PilT, the twitching motility protein from Rickettsiales, was the target, and its sequence here may represent a single domain: MKAVFDTNILIDYLSGNLLTYKELKLYKNPQISIITKMEILVGASKDNQEMIREFLDNFTIINLNEEIAEVTVGIRKEHKIKLPDAIIWATAKYSNSLLITRNTKDFPAQAPDIKIPYNI

The site was a mostly helical surface that mixed hydrophobic and acidic side chains. The binder was a nanobody with this starting sequence: EVQLVESGGGVVQPGRSLRLSCAASGFLLSFDYMHWVRQAPGKGLEWIGNISPRGTTNYNPSLKSLVTISRDDSTNTLYLQMNSLRAEDTAIYYCARQRVSLDPPSSRGLDYWGKGTLVTVSS

The two are predicted to dock like this:
């Protein structure tokens, strides 16, 4: 079972949320979009950059490519989802993975490839 | 819940080697910085070293040639290899977690500690 983790799940872990580790341990090779790496690093202070990069290296980071871009366009045409979120979902589809997210406002929670691992 | 359990302590003769283990549950060792710290009888805490999420190790310069920190991610276990043990290495040895967070590093400490394992170096 493969998973791409949305940015909010990584933020939960980095904020000390104990529920997040239970979800992370279910996957041997957890994955994130390059967009998630960017979003986390933008939010990190200069003093935390190396520590955060060390943490992020535990994930397989999937770069944006032409195929993901095409899937992103399809998602945007079908759903009203902001571009960064559409890229993240497209990354999960490209990787044949579940998207693990807490964002129920932007992602259709009933989609078969989306998992909401816990509520806060 | 987070738990850290040290083991492998005991009585050893000077000059011998010893490997300590720290079994972790409730979090993944590879996502945080892990430290070894010791406390000799009647003394303060002495930092031994750490291992980063990537596996990079850093050591107390005074102990660098005598110790090696390693980690087995498949068993979620941290190790401390100690060589050429001396009487002054007699101490309680602790493993401890430094959580990776978005907060500034100066506000972060070691948030979970094991109960420790006693190493006595005696002839």
């Amino acid at each position: 079972m493969k998973a791409v983790f949305d940015t909010n799940i990584l933020i939960d872990y980095l904020s000390g949320n104990l529920l997040t580790y239970k979800e992370l341990k279910l996957y041997k090779n957890p994955q994130i979009s390059i967009i998630t790496k960017m979003e986390i690093l933008v939010g990190a202070s200069k003093d935390n950059q190396e520590m955060i990069r060390e943490f992020l290296d535990n994930f397989t980071i999937i770069n944006l490519n032409e195929e993901i871009a095409e899937v992103t366009v399809g998602i945007r045409k079908e759903h009203k989802i902001k571009l960064p979120d559409a890229i993240i979902w497209a990354t999960a589809k490209y990787s044949n993975s579940l998207l693990i997210t807490r964002n129920t406002k932007d992602f259709p929670a009933q989609a078969p490839d989306i998992k909401i691992p816990y509520n806060i | 819940e987070v738990q850290l359990v040290e083991s492998g302590g005991g009585v050893v003769q000077p000059g011998r080697s010893l490997r300590l283990s720290c079994a972790a549950s409730g979090f993944l060792l590879s996502f945080d910085y892990m430290h070894w710290v010791r406390q000799a009888p009647g003394k303060g805490l002495e930092w031994i070293g750490n291992i980063s999420p990537r596996g990079t190790t850093n050591y107390n310069p005074s102990l660098k040639s005598l110790v090696t920190i390693s980690r087995d991610d498949s068993t979620n276990t941290l190790y401390l290899q100690m060589n050429s043990l001396r009487a002054e290495d007699t101490a309680i040895y602790y493993c401890a977690r430094q959580r990776v967070s978005l907060d500034p590093p100066s506000s972060r400490g070691l948030d979970y500690w094991g109960k420790g394992t006693l190493v006595t170096v005696s002839s």

All structures, and all verdicts on whether binding rose, fell or held, came from computation, not measurement. Numbering runs sequentially along each chain, without an antibody scheme, and residues are the nanobody's unless assigned to the target. Each round was compared with the baseline, the best design up to that point.

The first round, Asp32 to Ile with Arg99 to Thr, was predicted to be far worse than the start. Asp32 in CDR1 had hydrogen-bonded to target Tyr13, and Arg99 in CDR3 to the backbone of target Leu14. The variant could not be placed reliably, so the loss of those bonds was only a plausible cause.

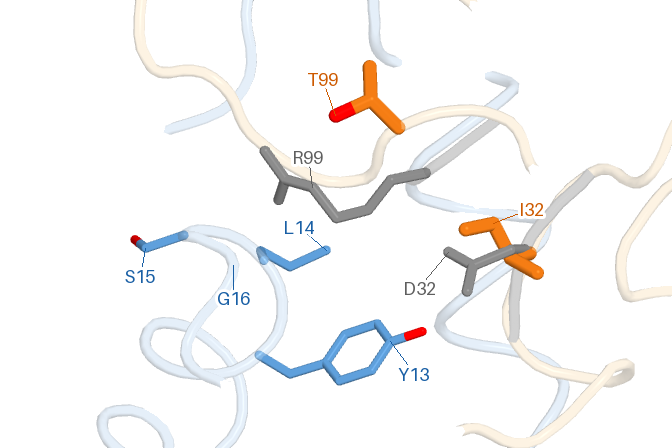
Arg99 to Thr and Asp32 to Ile are overlaid on the earlier pose near target Tyr13 and Leu14, with old side chains gray, new ones orange and target residues blue. These views use one predicted model apiece and draw its polar contacts as dashes; the discussion ignores those that don't recur across predictions.

What Ser52 to Arg and Ser106 to Leu produced was tighter predicted binding, and both entered the baseline. In CDR2, a hydrogen bond to target Glu54 gave way to salt bridges with target Glu50 and Glu54. Position 106 made no lasting contact either way, so charge pairing was the likelier explanation, though it was not isolated.

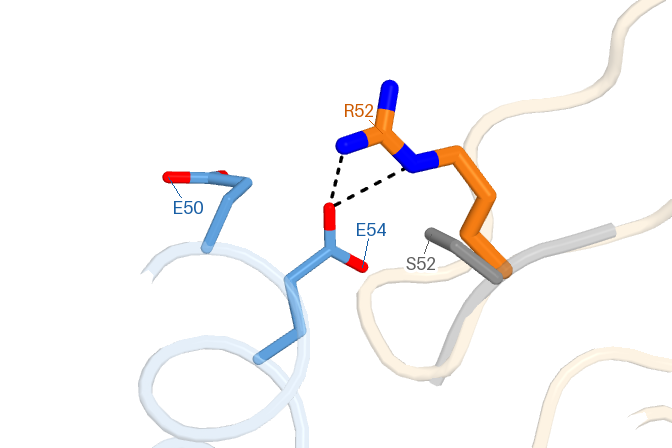
Ser52 to Arg is shown with target Glu50 and Glu54.

With Arg52 to Lys and Pro53 to Lys in place, the baseline remained much the better predicted binder. Lys52 only grazed the two target glutamates. Lys53 lay against target Glu54, Asp57 and Asn58, but neighboring Arg54 lost its backbone hydrogen bond to target Glu54. The rigid proline may have been holding CDR2 in shape.

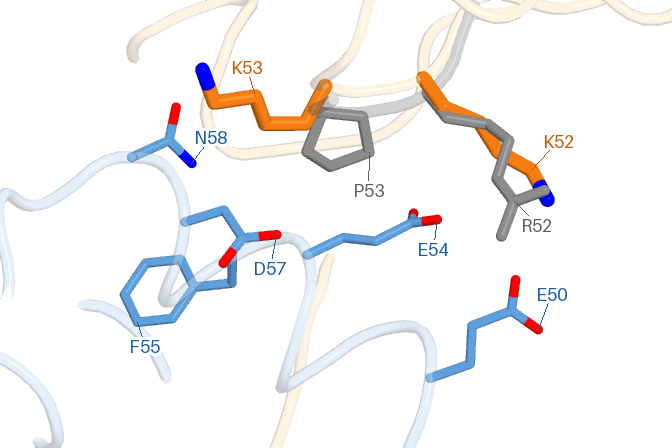
Pro53 to Lys and Arg52 to Lys appear with target Glu50, Glu54, Asp57 and Asn58.

Against the baseline, Gln98 to Trp with Leu102 to Tyr in CDR3 was computed to be far worse. Position 98 lost its contact with target Met51. Tyr102 kept leucine's packing against target Leu14, Ala44 and Ile52 and added hydrogen bonds to the target backbone, yet Arg54 lost its salt bridge to target Glu54. The bulkier rings may have shifted the whole fit.

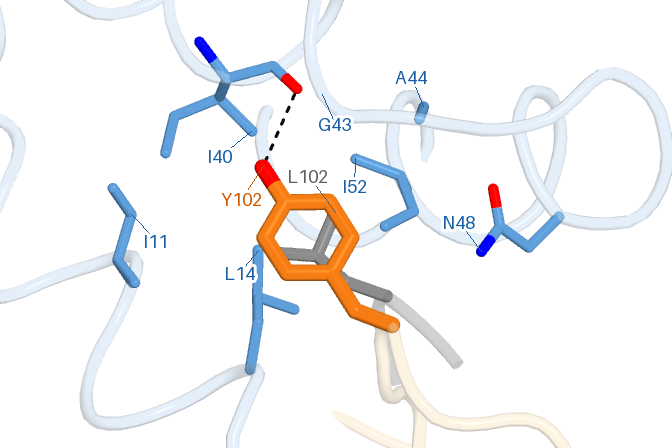
Leu102 to Tyr is shown among target Leu14, Ile40, Ala44 and Ile52.

Phe31 to Asp and Ser107 to Thr produced much weaker predicted binding. Phe31 had nestled among target Tyr13, Leu24, Phe55, Asn58 and Phe59, while Ser107 had touched target Met51. No dependable pose emerged, but burying a charge in such a hydrophobic pocket would be expected to cost heavily.

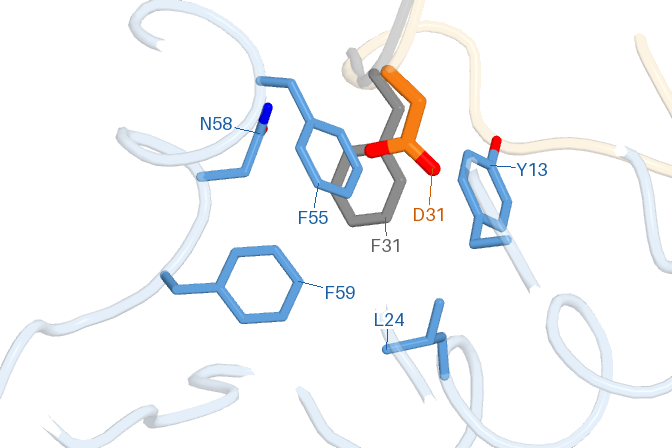
Phe31 to Asp is overlaid on the earlier pose beside target Tyr13, Phe55 and Phe59.

After Phe27 to Trp and Arg52 to Asn, the baseline was still expected to bind better. Either ring at 27 merely brushed target Tyr13 and Tyr21. Neutral Asn52 offered a hydrogen bond to target Glu54 in place of the salt bridges, probably a poor trade on an acidic surface.

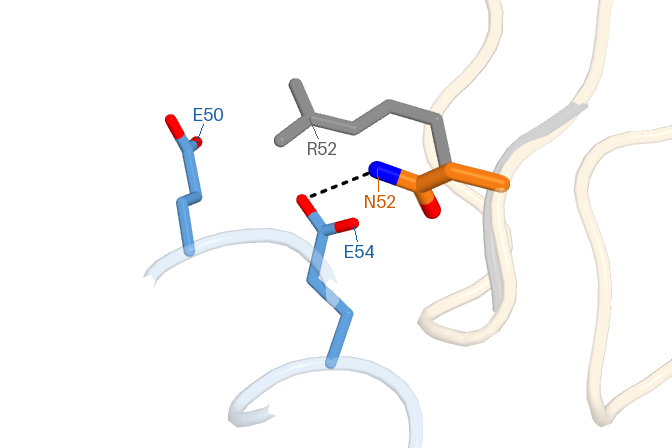
Arg52 to Asn appears with target Glu50 and Glu54.

Compared with the baseline, Leu28 to Phe with Asp32 to Gln was predicted to be about equivalent, and it was not kept. Leu28 had rested on target Tyr21, and the ring extended that packing to target Tyr13, Leu24 and Lys25. Position 32 stayed marginal. Arg54 lost its salt bridge to target Glu54, perhaps offsetting the gain.

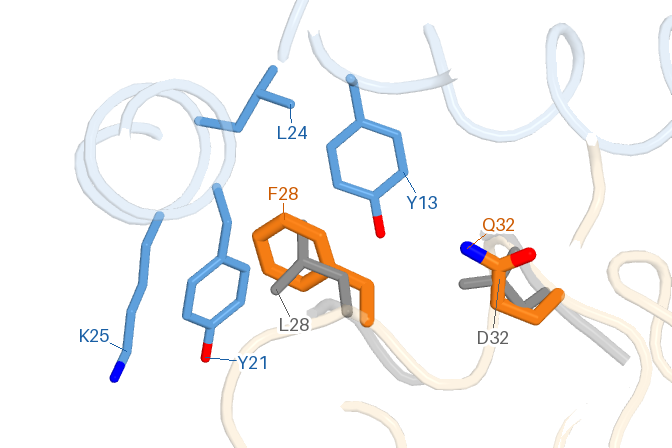
Leu28 to Phe and Asp32 to Gln are shown with target Tyr13, Tyr21, Leu24 and Lys25.

What Arg52 to Gln and Arg54 to Lys gave was far weaker modelled binding. Both new residues still leaned on target Glu54, but the salt bridges to target Glu50, Glu54 and Asp57 were gone. Lysine preserved the charge at 54, which hinted that arginine's reach and forked tip mattered there.

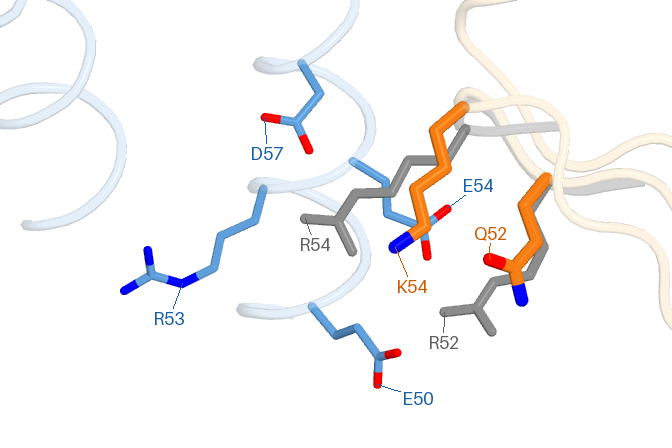
Arg54 to Lys and Arg52 to Gln appear with target Glu50, Glu54 and Asp57.

With Arg52 to Leu and Arg108 to His, the baseline again came out as the better predicted binder. Leu52 touched target Glu54 but could not pair with its charge, and His108 in CDR3 gave up a salt bridge to target Asp47. Either loss could have contributed.

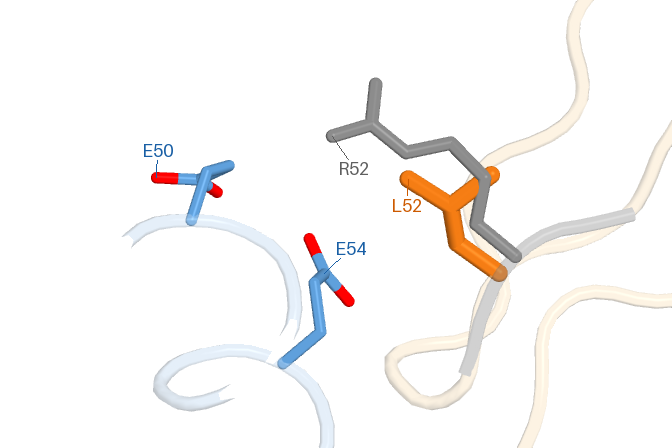
Arg52 to Leu is shown beside target Glu50 and Glu54.

Set against the baseline, Phe27 to His with Ser30 to Gly was computed to be far worse. Position 27 remained at the fringe. Gly30 kept the backbone hydrogen bond to target Asn58 but lacked the one from serine's hydroxyl. That seemed little for so large a drop, and glycine may also have loosened CDR1.

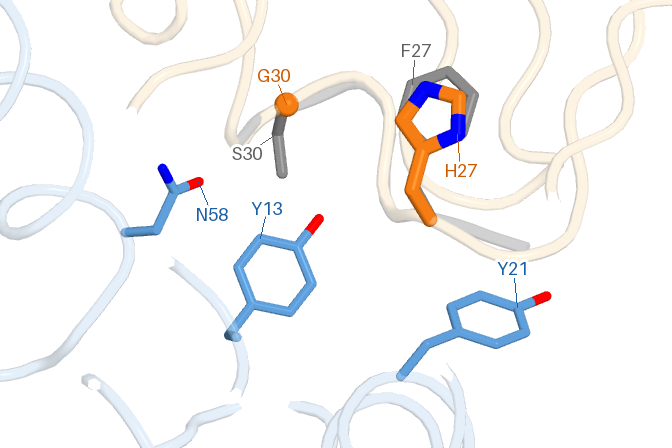
Ser30 to Gly and Phe27 to His appear with target Tyr13, Tyr21 and Asn58.

Phe27 to Tyr and Arg99 to Tyr yielded much weaker predicted binding. Tyr27 hardly engaged the target. Tyr99 exchanged the hydrogen bond to target Leu14 for bonds to the backbone of target Tyr13 and Gly16. Meanwhile Leu28 lost its bond to target Tyr13, and Arg54 its bridge to target Glu54, suggesting that the new contacts displaced better ones.

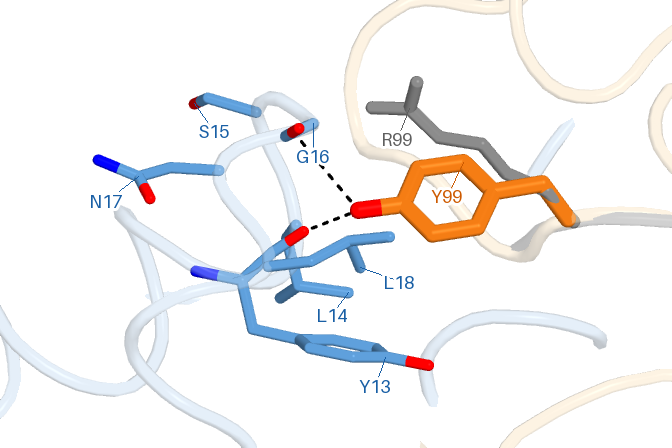
Arg99 to Tyr is shown with target Tyr13, Leu14, Gly16 and Leu18.

Once Arg54 to Lys and Ser101 to Ile were made, the baseline was by far the better modelled binder. Arg54 had bridged target Glu54 and Asp57, and the Ser101 backbone had bonded to target Asn48. The variant's placement was too uncertain to interpret, although lysine at 54 had now figured in two steep declines.

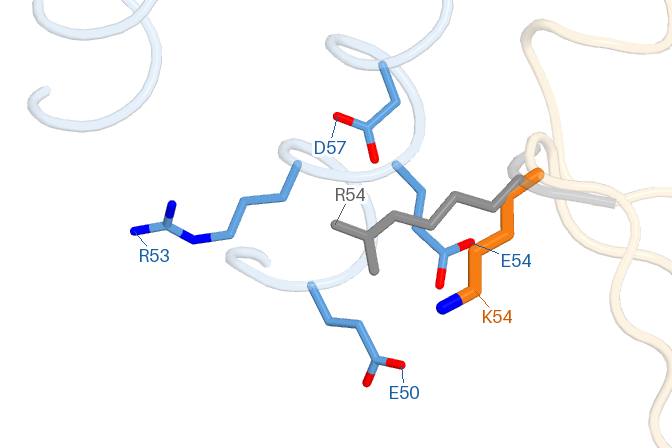
Arg54 to Lys is overlaid on the earlier pose near target Glu54 and Asp57.

Relative to the baseline, Gly26 to Met with Asp103 to Ser was predicted to be roughly equivalent, and it was set aside. Methionine settled against target Leu18 and Tyr21, which glycine had scarcely reached, while position 103 still only skimmed target Asn48. Extra packing at the rim brought no evident net benefit.

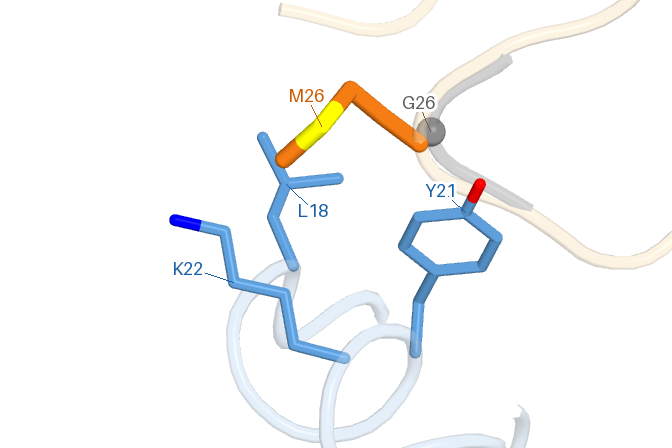
Gly26 to Met appears with target Leu18 and Tyr21.

What Leu29 to Val and Pro105 to Glu produced was tighter computed binding, and both were carried forward. Neither position held a steady contact before or after, so direct contacts did not explain the gain. New hydrogen bonds from the Gly26 backbone to target Tyr21 and from Asp32 to target Tyr13 suggested that CDR1 had resettled.

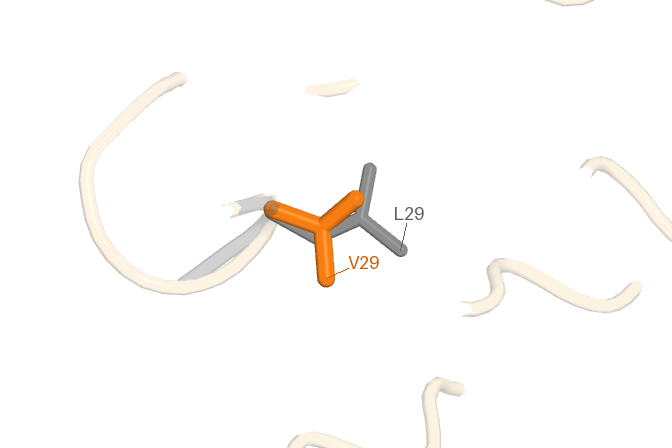
Leu29 to Val is shown with no target residue near enough to draw.

With Leu28 to Phe and Arg52 to Lys in place, the baseline was predicted to be outperformed, and this variant replaced it. Phe28 again spread over target Tyr13, Tyr21, Leu24 and Lys25. Lys52 lay against target Glu54 without arginine's salt bridges, though it kept a positive charge there. Each mutation had appeared earlier without a gain, so the accompanying changes apparently mattered.

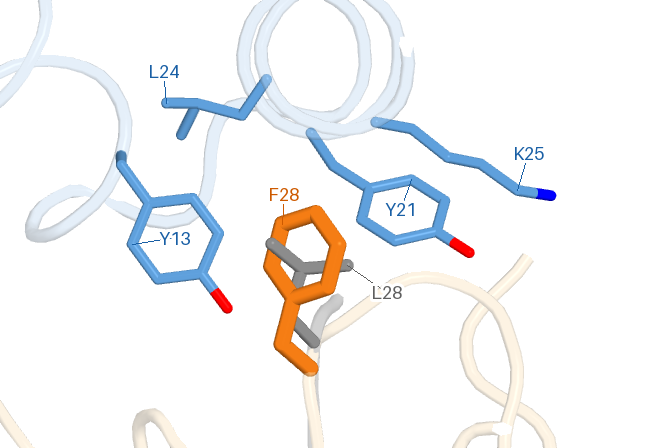
Leu28 to Phe appears among target Tyr13, Tyr21, Leu24 and Lys25.

Against this baseline, Phe28 to Leu with Gly109 to Tyr was computed to be worse. Leucine still reached target Tyr21 and Leu24 but gave up packing against target Tyr13 and Lys25. That suggested a preference for the ring, although Tyr109, which made no lasting contact, could have disturbed CDR3.

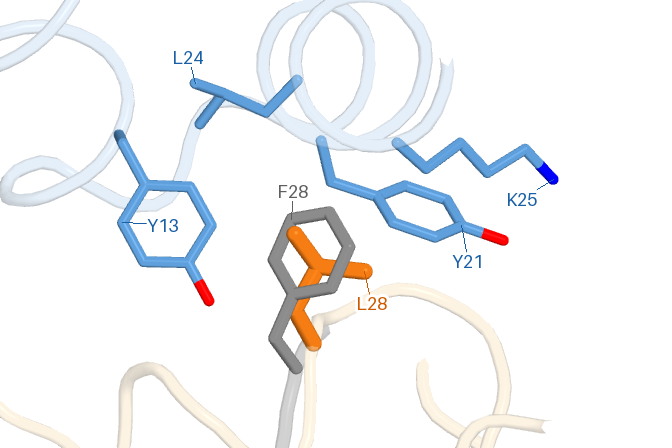
Phe28 to Leu is shown with target Tyr13, Tyr21, Leu24 and Lys25.

Tyr33 to Thr and Arg99 to Asn gave far weaker predicted binding. Thr33 lost the ring's packing against target Met51 and Glu54. Asn99 no longer bonded to the backbone of target Leu14 and Ser15, and only brushed target Met51. Both replacements were probably too short.

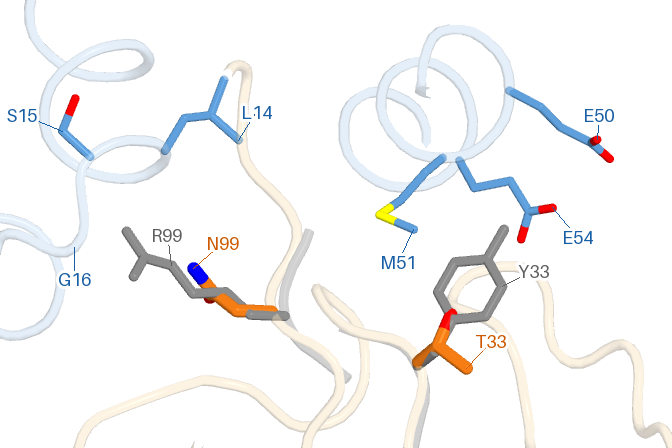
Arg99 to Asn and Tyr33 to Thr appear with target Leu14, Ser15, Met51 and Glu54.

The best design overall carried Leu28 to Phe, Leu29 to Val, Ser52 to Lys, Pro105 to Glu and Ser106 to Leu. Its interface was modelled with confidence, and it was predicted to bind far better than the start. Its sequence was: EVQLVESGGGVVQPGRSLRLSCAASGFFVSFDYMHWVRQAPGKGLEWIGNIKPRGTTNYNPSLKSLVTISRDDSTNTLYLQMNSLRAEDTAIYYCARQRVSLDPELSRGLDYWGKGTLVTVSS

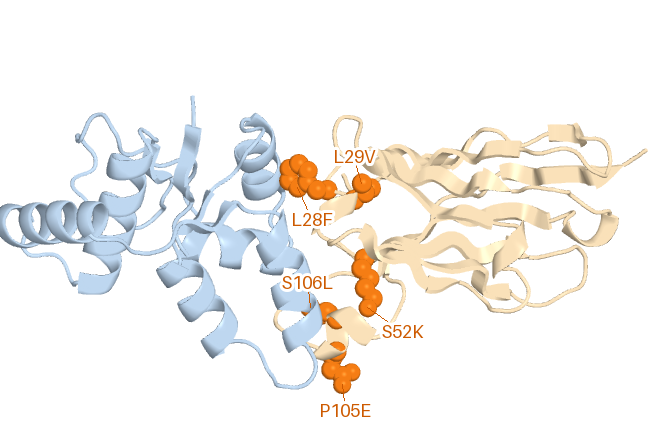
The final complex shows the target in pale blue, the nanobody in pale orange and side chains that differ from the start as orange spheres.

Because mutations came in pairs, the lessons for single positions remained inferences. The predictions favored aromatic rings at 28 and 31 for the surface around target Tyr13, Tyr21 and Phe55, with Tyr33 against target Met51. They favored keeping the aliphatic Val100 and Leu102 around target Ile52, Ser30 for bonding to target Asn58, and Arg99 for reaching the backbone of target Leu14. Facing the acidic patch of target Glu50, Glu54 and Asp57, they favored a long basic residue at 52, proline at 53 and arginine at 54. They argued against a charge at 31, glycine at 30, neutral residues at 52, bulky rings at 98, 99 and 102, and shorter side chains at 33, 54 and 99.